# Design review: a minibinder against Arabidopsis profilin-1

The binder covers a surface of Arabidopsis thaliana profilin-1, an actin-binding protein, formed by its N-terminal and C-terminal helices and the adjoining loops. Aromatic and aliphatic side chains lie here among several acidic ones.

Target sequence: MSWQSYVDDHLMCDVEGNHLTAAAILGQDGSVWAQSAKFPQLKPQEIDGIKKDFEEPGFLAPTGLFLGGEKYMVIQGEQGAVIRGKKGPGGVTIKKTNQALVFGFYDEPMTGGQCNLVVERLGDYLIESEL

Starting binder, 75 residues: SPPPEGEPMTEEELFRRMREIYERLFEDFLDELREARATSKSPEQAERRMRAAEKYFLESLAFQFENLLRRFLAQ

The two are predicted to dock like this:
Amino acid sequence: MSWQSYVDDHLMCDVEGNHLTAAAILGQDGSVWAQSAKFPQLKPQEIDGIKKDFEEPGFLAPTGLFLGGEKYMVIQGEQGAVIRGKKGPGGVTIKKTNQALVFGFYDEPMTGGQCNLVVERLGDYLIESEL
Amino acid sequence: SPPPEGEPMTEEELFRRMREIYERLFEDFLDELREARATSKSPEQAERRMRAAEKYFLESLAFQFENLLRRFLAQ
């Protein structure tokens, strides 16, 4: 399966009547392996912050999670595995795998739980596949 | 791509969408099997990846079918 098929068929799919607003799979160096049309361009310091928070849980909480220059409030994640952010009625889930970072963005009416479900399910599969 | 807005779904449209979902996910699954065989460093790694791909395919198919059925039955 191409990396774009993971994004198109497994992230941008229907999730209980809703869809992610944007999704992507990045290498942990920040290189874009696949993305949806509306995925923001991330800055190098934003990628560095994400990687640091995965290494040292809580790193981003005092300052916020920045994606494409937009600030998200860091909310309860899974230490070393999942970062979750909230911005107004929307937010983001970032799942770390062995080789990649899986991003899903949502806005109402999709809930953070629905976003977590589809992003983390793909991420868990990639981990099981040693990716 | 965003889905079309909220048209009532006929039974014919339901079955067409179910076939489309199956075809996409099944081809994704076959590609995963081919890649697992082509790129694994050991037979053990290949087997683990192929079993994970099968599980993920079945779960994804069931999930997307349920979403579609719930929408059809709720209209």

At the start, binder helix 1 meets the target's M1, Y6, H10 and Y125. Helix 2 runs along the target's C-terminal helix and reaches the loop from C13 to E16. All structures and changes in binding described here come from computational prediction, and none is measured. Each mutant is made from the baseline, the best design so far, and compared with it.

## R48N, K55R, F63W and R71A

With R48N, K55R, F63W and R71A, all on helix 2, predicted binding is about the same. Binder position 48 loses its salt bridge to the target's E130, while R55 gains one to E128. The larger ring of W63 keeps the packing against target V15, L117 and R121 and adds C13 and V118, although binder Q64 loses C13. Gains and losses may cancel, and the starting design remains the baseline.

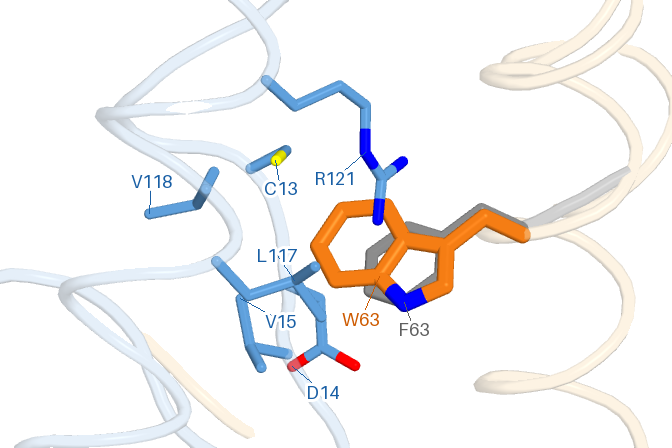
F63W beside target C13, V15, L117, V118 and R121, with the old side chain gray, the new one orange and target residues blue. Only one of the repeated predictions is pictured each time, with dashes for its possible hydrogen bonds; the discussion ignores those that don't recur across predictions.

## A53F and R71H

Predicted binding is far weaker with A53F and R71H, and neither is kept. The binder cannot be placed reliably, so its new contacts are unknown. In the baseline, its small A53 lies against the target's Y125, whereas R71 only grazes D14. A phenyl ring may be too large for that close approach to Y125.

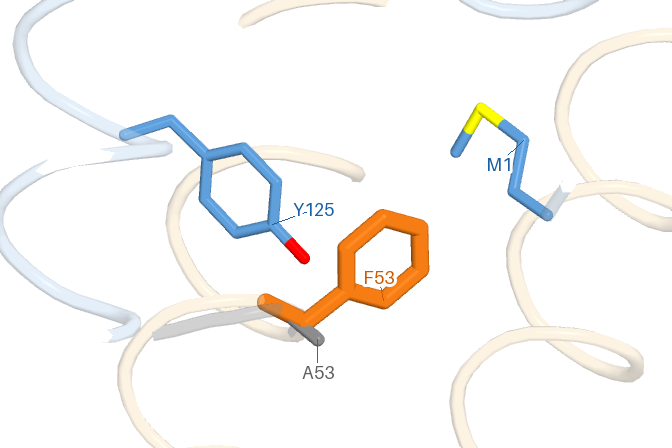
A53F with target M1 and Y125.

## P3H, L25H and Y56S

P3H, L25H and Y56S send computed binding sharply down, and the baseline stands. No dependable bound arrangement emerges. Binder Y56 normally rests against the target's H10, R121, L122 and Y125, bridging both helices, and serine is too small to do the same. That is a plausible cause, though the new histidines may contribute.

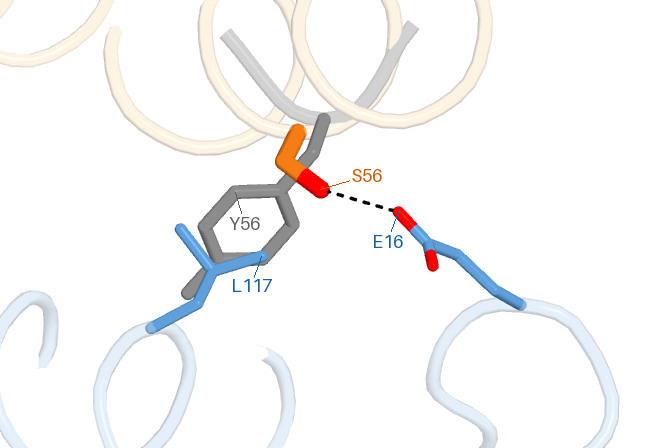
Y56S with target E16 and L117, the old binder overlaid on the new pose.

## D28P, E32D and E59D

Combining D28P, E32D and E59D makes predicted binding stronger. On helix 1, D28P gives up a hydrogen bond to the target's H10 but removes a negative charge near D9 and adds a backbone hydrogen bond with M1. The shorter D32 retains hydrogen bonds to target Y6, Y125 and the M1 backbone, while D59 only brushes R121.

Elsewhere, binder R24 now meets target D9, L25 meets H10, and S60 hydrogen-bonds to H10. Less repulsion may let the helices settle closer, but no mutation is tested alone. All three enter the baseline.

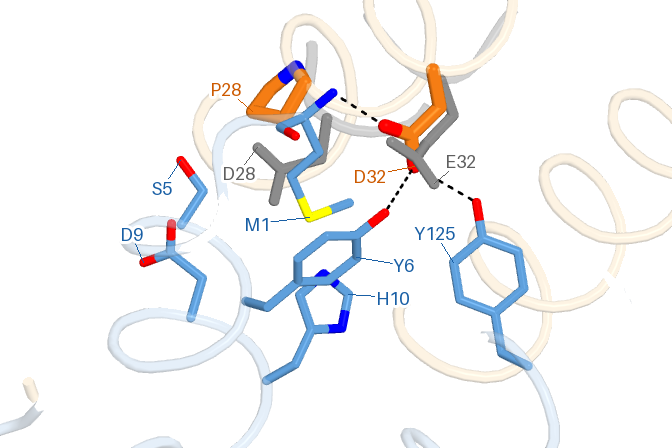
E32D and D28P among target M1, S5, Y6, D9, H10 and Y125.

## R49N and A52Y

Computed binding falls steeply with R49N and A52Y, so both are dropped. In the baseline, binder R49 leans on the target's S129, and A52 sits against Y125 and E128. The mutant's placement is too uncertain to show what replaces these contacts. Shortening one side chain and enlarging the other may spoil the fit of helix 2.

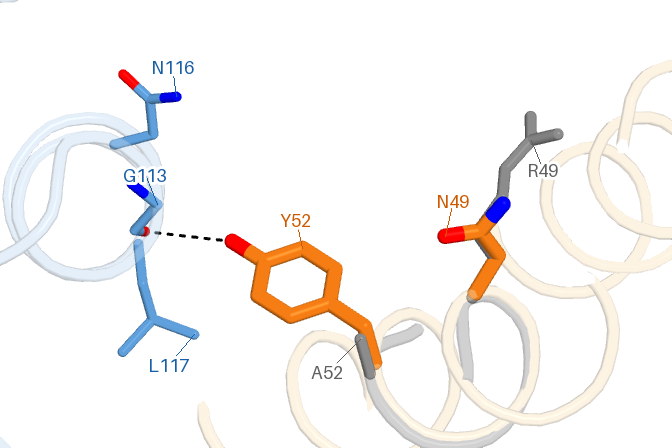
A52Y and R49N with target G113, N116 and L117, the old binder overlaid on the new pose.

## E5S, D31I, D32Y and R49H

The mutant carrying E5S, D31I, D32Y and R49H has much weaker predicted binding and is set aside. Binder Y32 touches the target's Y6 and hydrogen-bonds to S5, but the aspartate's bonds to M1, Y6 and Y125 are gone. H49 keeps contact with target S129 and adds E130, while positions 5 and 31 remain peripheral. The rearrangement around position 32 is a possible cause.

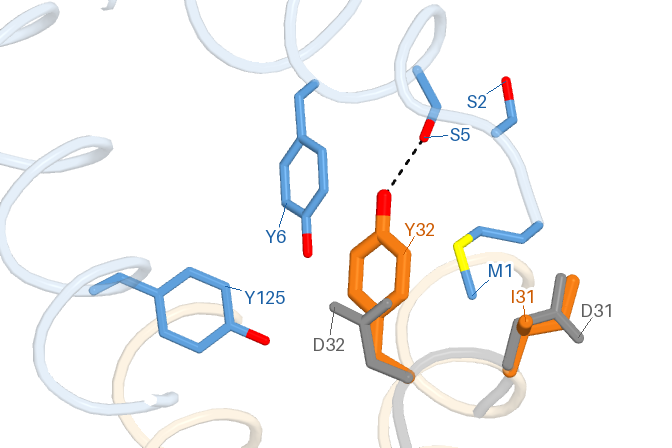
D32Y and D31I near target M1, S2, S5, Y6 and Y125.

## P2E, D32Q and N67S

P2E, D32Q and N67S weaken predicted binding greatly and are not retained. Binder Q32 still hydrogen-bonds to the target's Y6 and Y125 but loses the bond to M1. S67 shifts its hydrogen bond from the backbone of target D14 to that of E16, and E2 brings a negative charge near D14. That repulsion could matter, as could the packing lost by binder R24, L25 and R49.

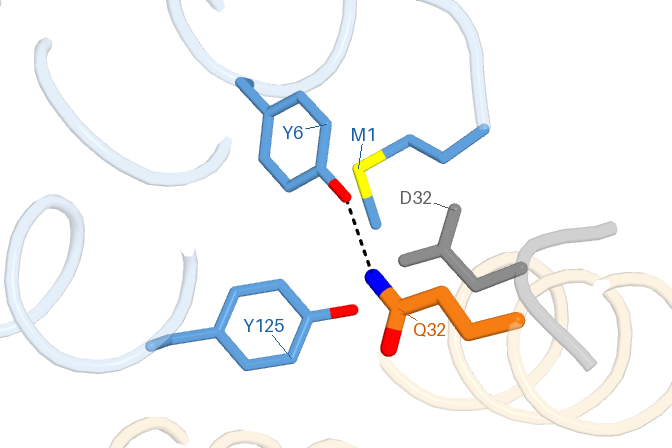
D32Q with target M1, Y6 and Y125.

## F29E, A52Y, S60F and R71N

With F29E, A52Y, S60F and R71N, computed binding goes far down, leaving the baseline as it is. Binder Y52 lies against the target's D124, Y125 and E128. F60 trades the serine's hydrogen bond to target H10 for packing with H10, C13 and R121. Meanwhile binder L25, Q45 and F63 lose contacts, suggesting that the added bulk shifts the helices. F29E also puts a charge in place of a hydrophobic ring, which might unsettle the binder itself.

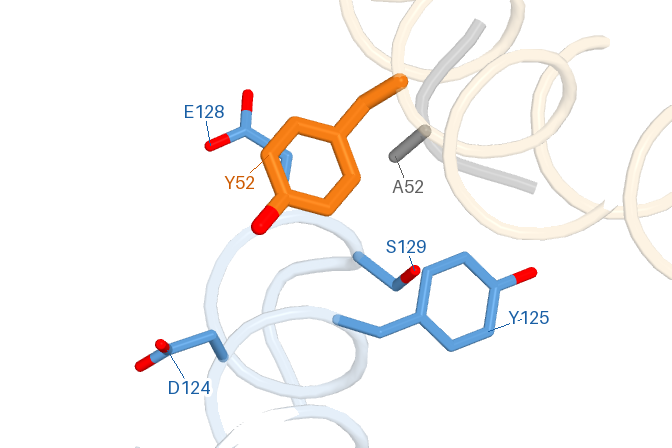
A52Y beside target D124, Y125, E128 and S129.

## Y22F and D32F

Y22F and D32F leave predicted binding essentially unchanged and are not carried forward. Binder position 22 has no lasting target contact in either form. F32 gives up the aspartate's hydrogen bonds and nestles against the target's M1, Y125, S129 and L131. Nonpolar packing apparently can compensate, so an acid is not strictly required here.

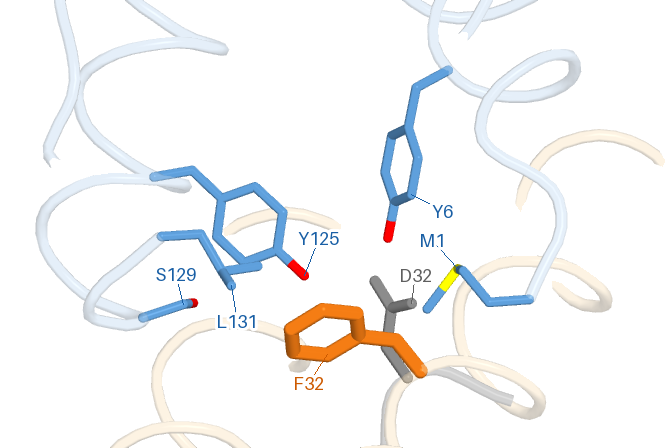
D32F among target M1, Y6, Y125, S129 and L131.

## E5A and Y56N

After E5A and Y56N, predicted binding is far weaker, and the pair is discarded. The complex is too uncertain for its contacts to be read. Binder E5 is a loop residue with no stable hold on the target, which points to position 56. Like serine, asparagine is a small polar substitute for the ring that covers target H10, R121, L122 and Y125.

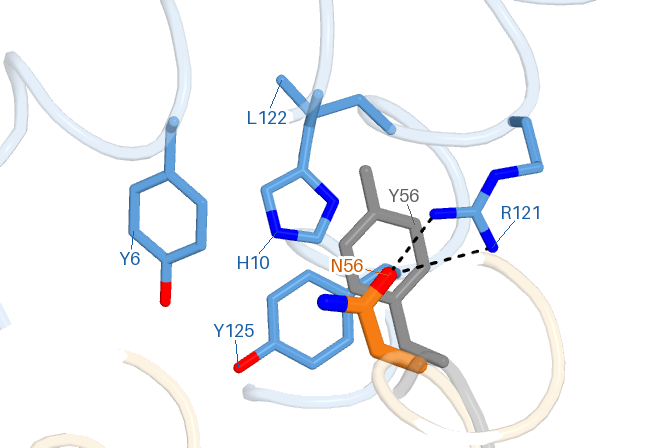
Y56N with target Y6, H10, R121, L122 and Y125.

## P28N and N67Q

Computed binding goes up with P28N and N67Q. Binder N28 loses the backbone bond to the target's M1 but still touches it, and its neutral amide hydrogen-bonds to D9. On helix 2, the longer Q67 lies against target D14 and bonds to the backbone of E16 instead of D14. Amides may suit these acidic patches because they donate hydrogen bonds without adding negative charge. Either mutation could be responsible, and both join the baseline.

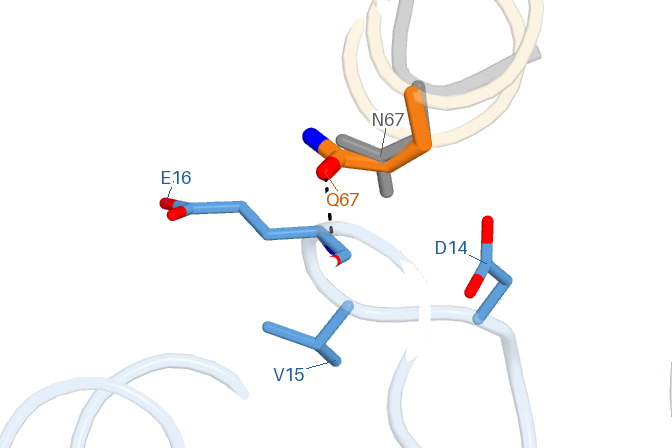
N67Q beside target D14, V15 and E16.

## P3Q, D32K and Q67Y

P3Q, D32K and Q67Y produce a large drop in computed binding, and none is adopted. The binder has no trustworthy position on the target. Lysine cannot accept hydrogen bonds as D32 can near target M1, Y6 and Y125, and tyrosine may fit the target's loop less well than Q67 does. Both explanations are inferred from the baseline's contacts.

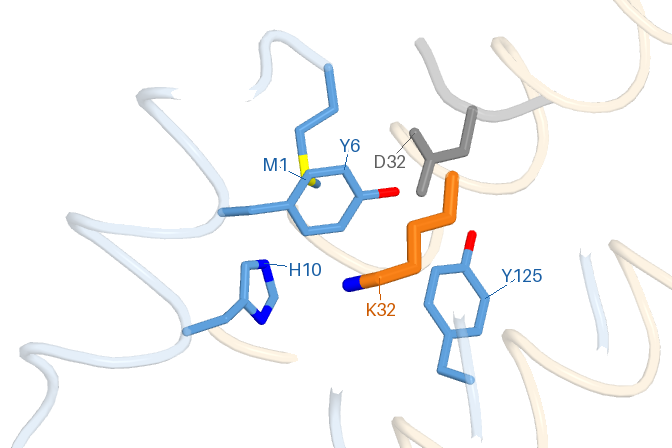
D32K with target M1, Y6, H10 and Y125.

## E5H, N28V and D32L

Predicted binding is much weaker with E5H, N28V and D32L, so the baseline holds. No reliable complex is obtained. Valine and leucine cannot reproduce the side-chain hydrogen bonds of binder N28 and D32 to the target's D9, Y6 and Y125. Leucine may also lack the broad, flat face that seems to let phenylalanine compensate at position 32.

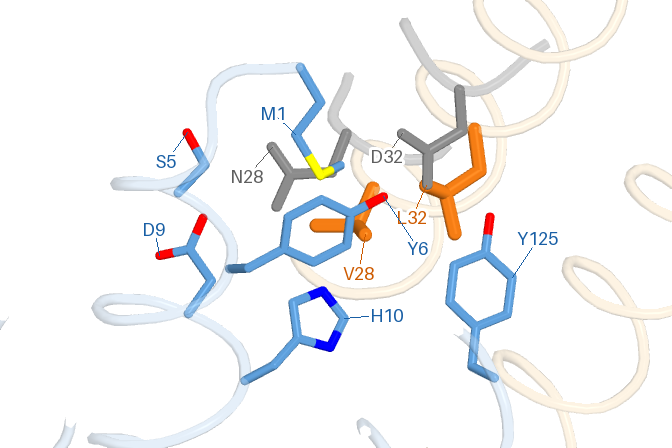
D32L and N28V near target M1, S5, Y6, D9, H10 and Y125.

## N28I, D31G, E35H and Y56F

Together, N28I, D31G, E35H and Y56F strengthen predicted binding. Binder I28 exchanges the hydrogen bond to the target's D9 for packing across S5, Y6, D9 and H10. G31 largely lets go of target M1, H35 picks it up, and D32 gains packing against Y6. F56 keeps the tyrosine's packing partners without its hydrogen bond to H10, suggesting that the ring matters more than the hydroxyl.

Broader packing and the removal of acids near an acidic surface may both help, but their shares cannot be separated. All four mutations pass into the baseline.

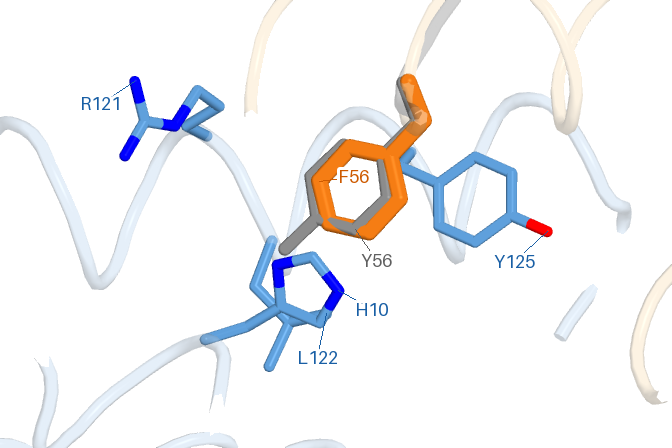
Y56F among target H10, R121, L122 and Y125.

## P3V, F26L, L68V and L69I

Computed binding stays about level with P3V, F26L, L68V and L69I, and they are not taken up. None of these binder positions contacts the target consistently, before or after, which fits the outcome. Elsewhere, binder R71 gains a salt bridge to target D14, while A52 loses contact with E128.

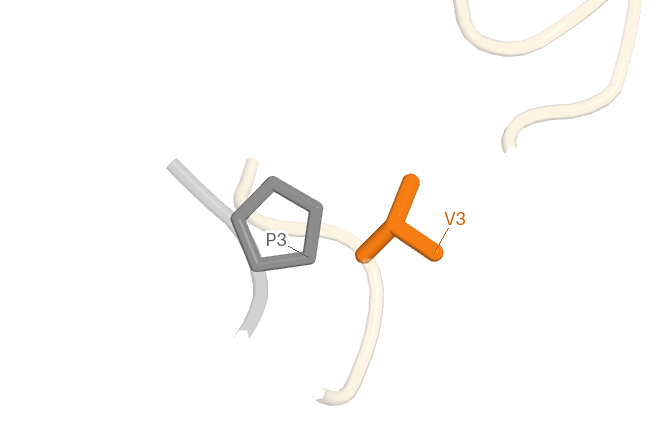
P3V, with no target residue near enough to be drawn.

## The resulting design and what this surface favors

The best design overall carries D28I, D31G, E32D, E35H, Y56F, E59D and N67Q relative to the start, and its predicted binding is far stronger, with a confidently modelled interface.

Final sequence: SPPPEGEPMTEEELFRRMREIYERLFEIFLGDLRHARATSKSPEQAERRMRAAEKFFLDSLAFQFEQLLRRFLAQ

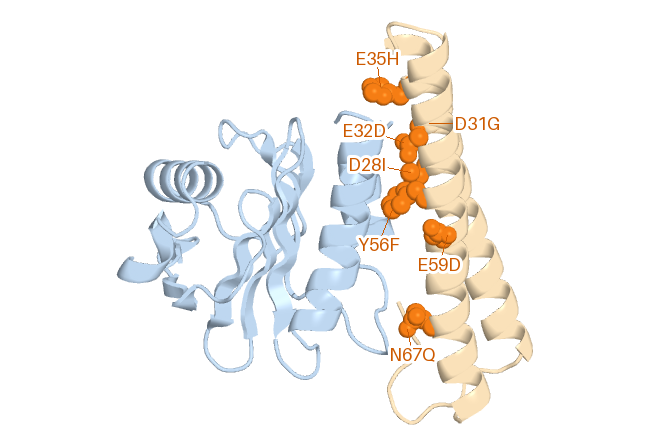
The whole final complex, with the target pale blue, the binder pale orange and side chains that differ from the start as orange spheres.

On binder helix 2, the predictions favor an aromatic ring at position 56, against the target's H10, R121, L122 and Y125. They favor small residues around it: alanine at 52 and 53 facing target Y125, and serine at 60 bonding to H10. Position 63 accommodates phenylalanine or tryptophan, and glutamine at 67 suits the target's D14 to E16 loop.

On helix 1, they favor an uncharged residue at 28, with isoleucine in the best combination, and aspartate at 32 to hydrogen-bond with target Y6 and Y125. Phenylalanine is tolerated at 32. Binder R24 and R48 complement the acidic rim through salt bridges to target D9 and E130.

The predictions argue against small polar residues at 56, bulky rings at 52, 53 or 60, acids near the target's D9 or D14, and tyrosine, glutamine, lysine or leucine at 32. Every mutant combines several mutations, so each of these preferences remains an inference.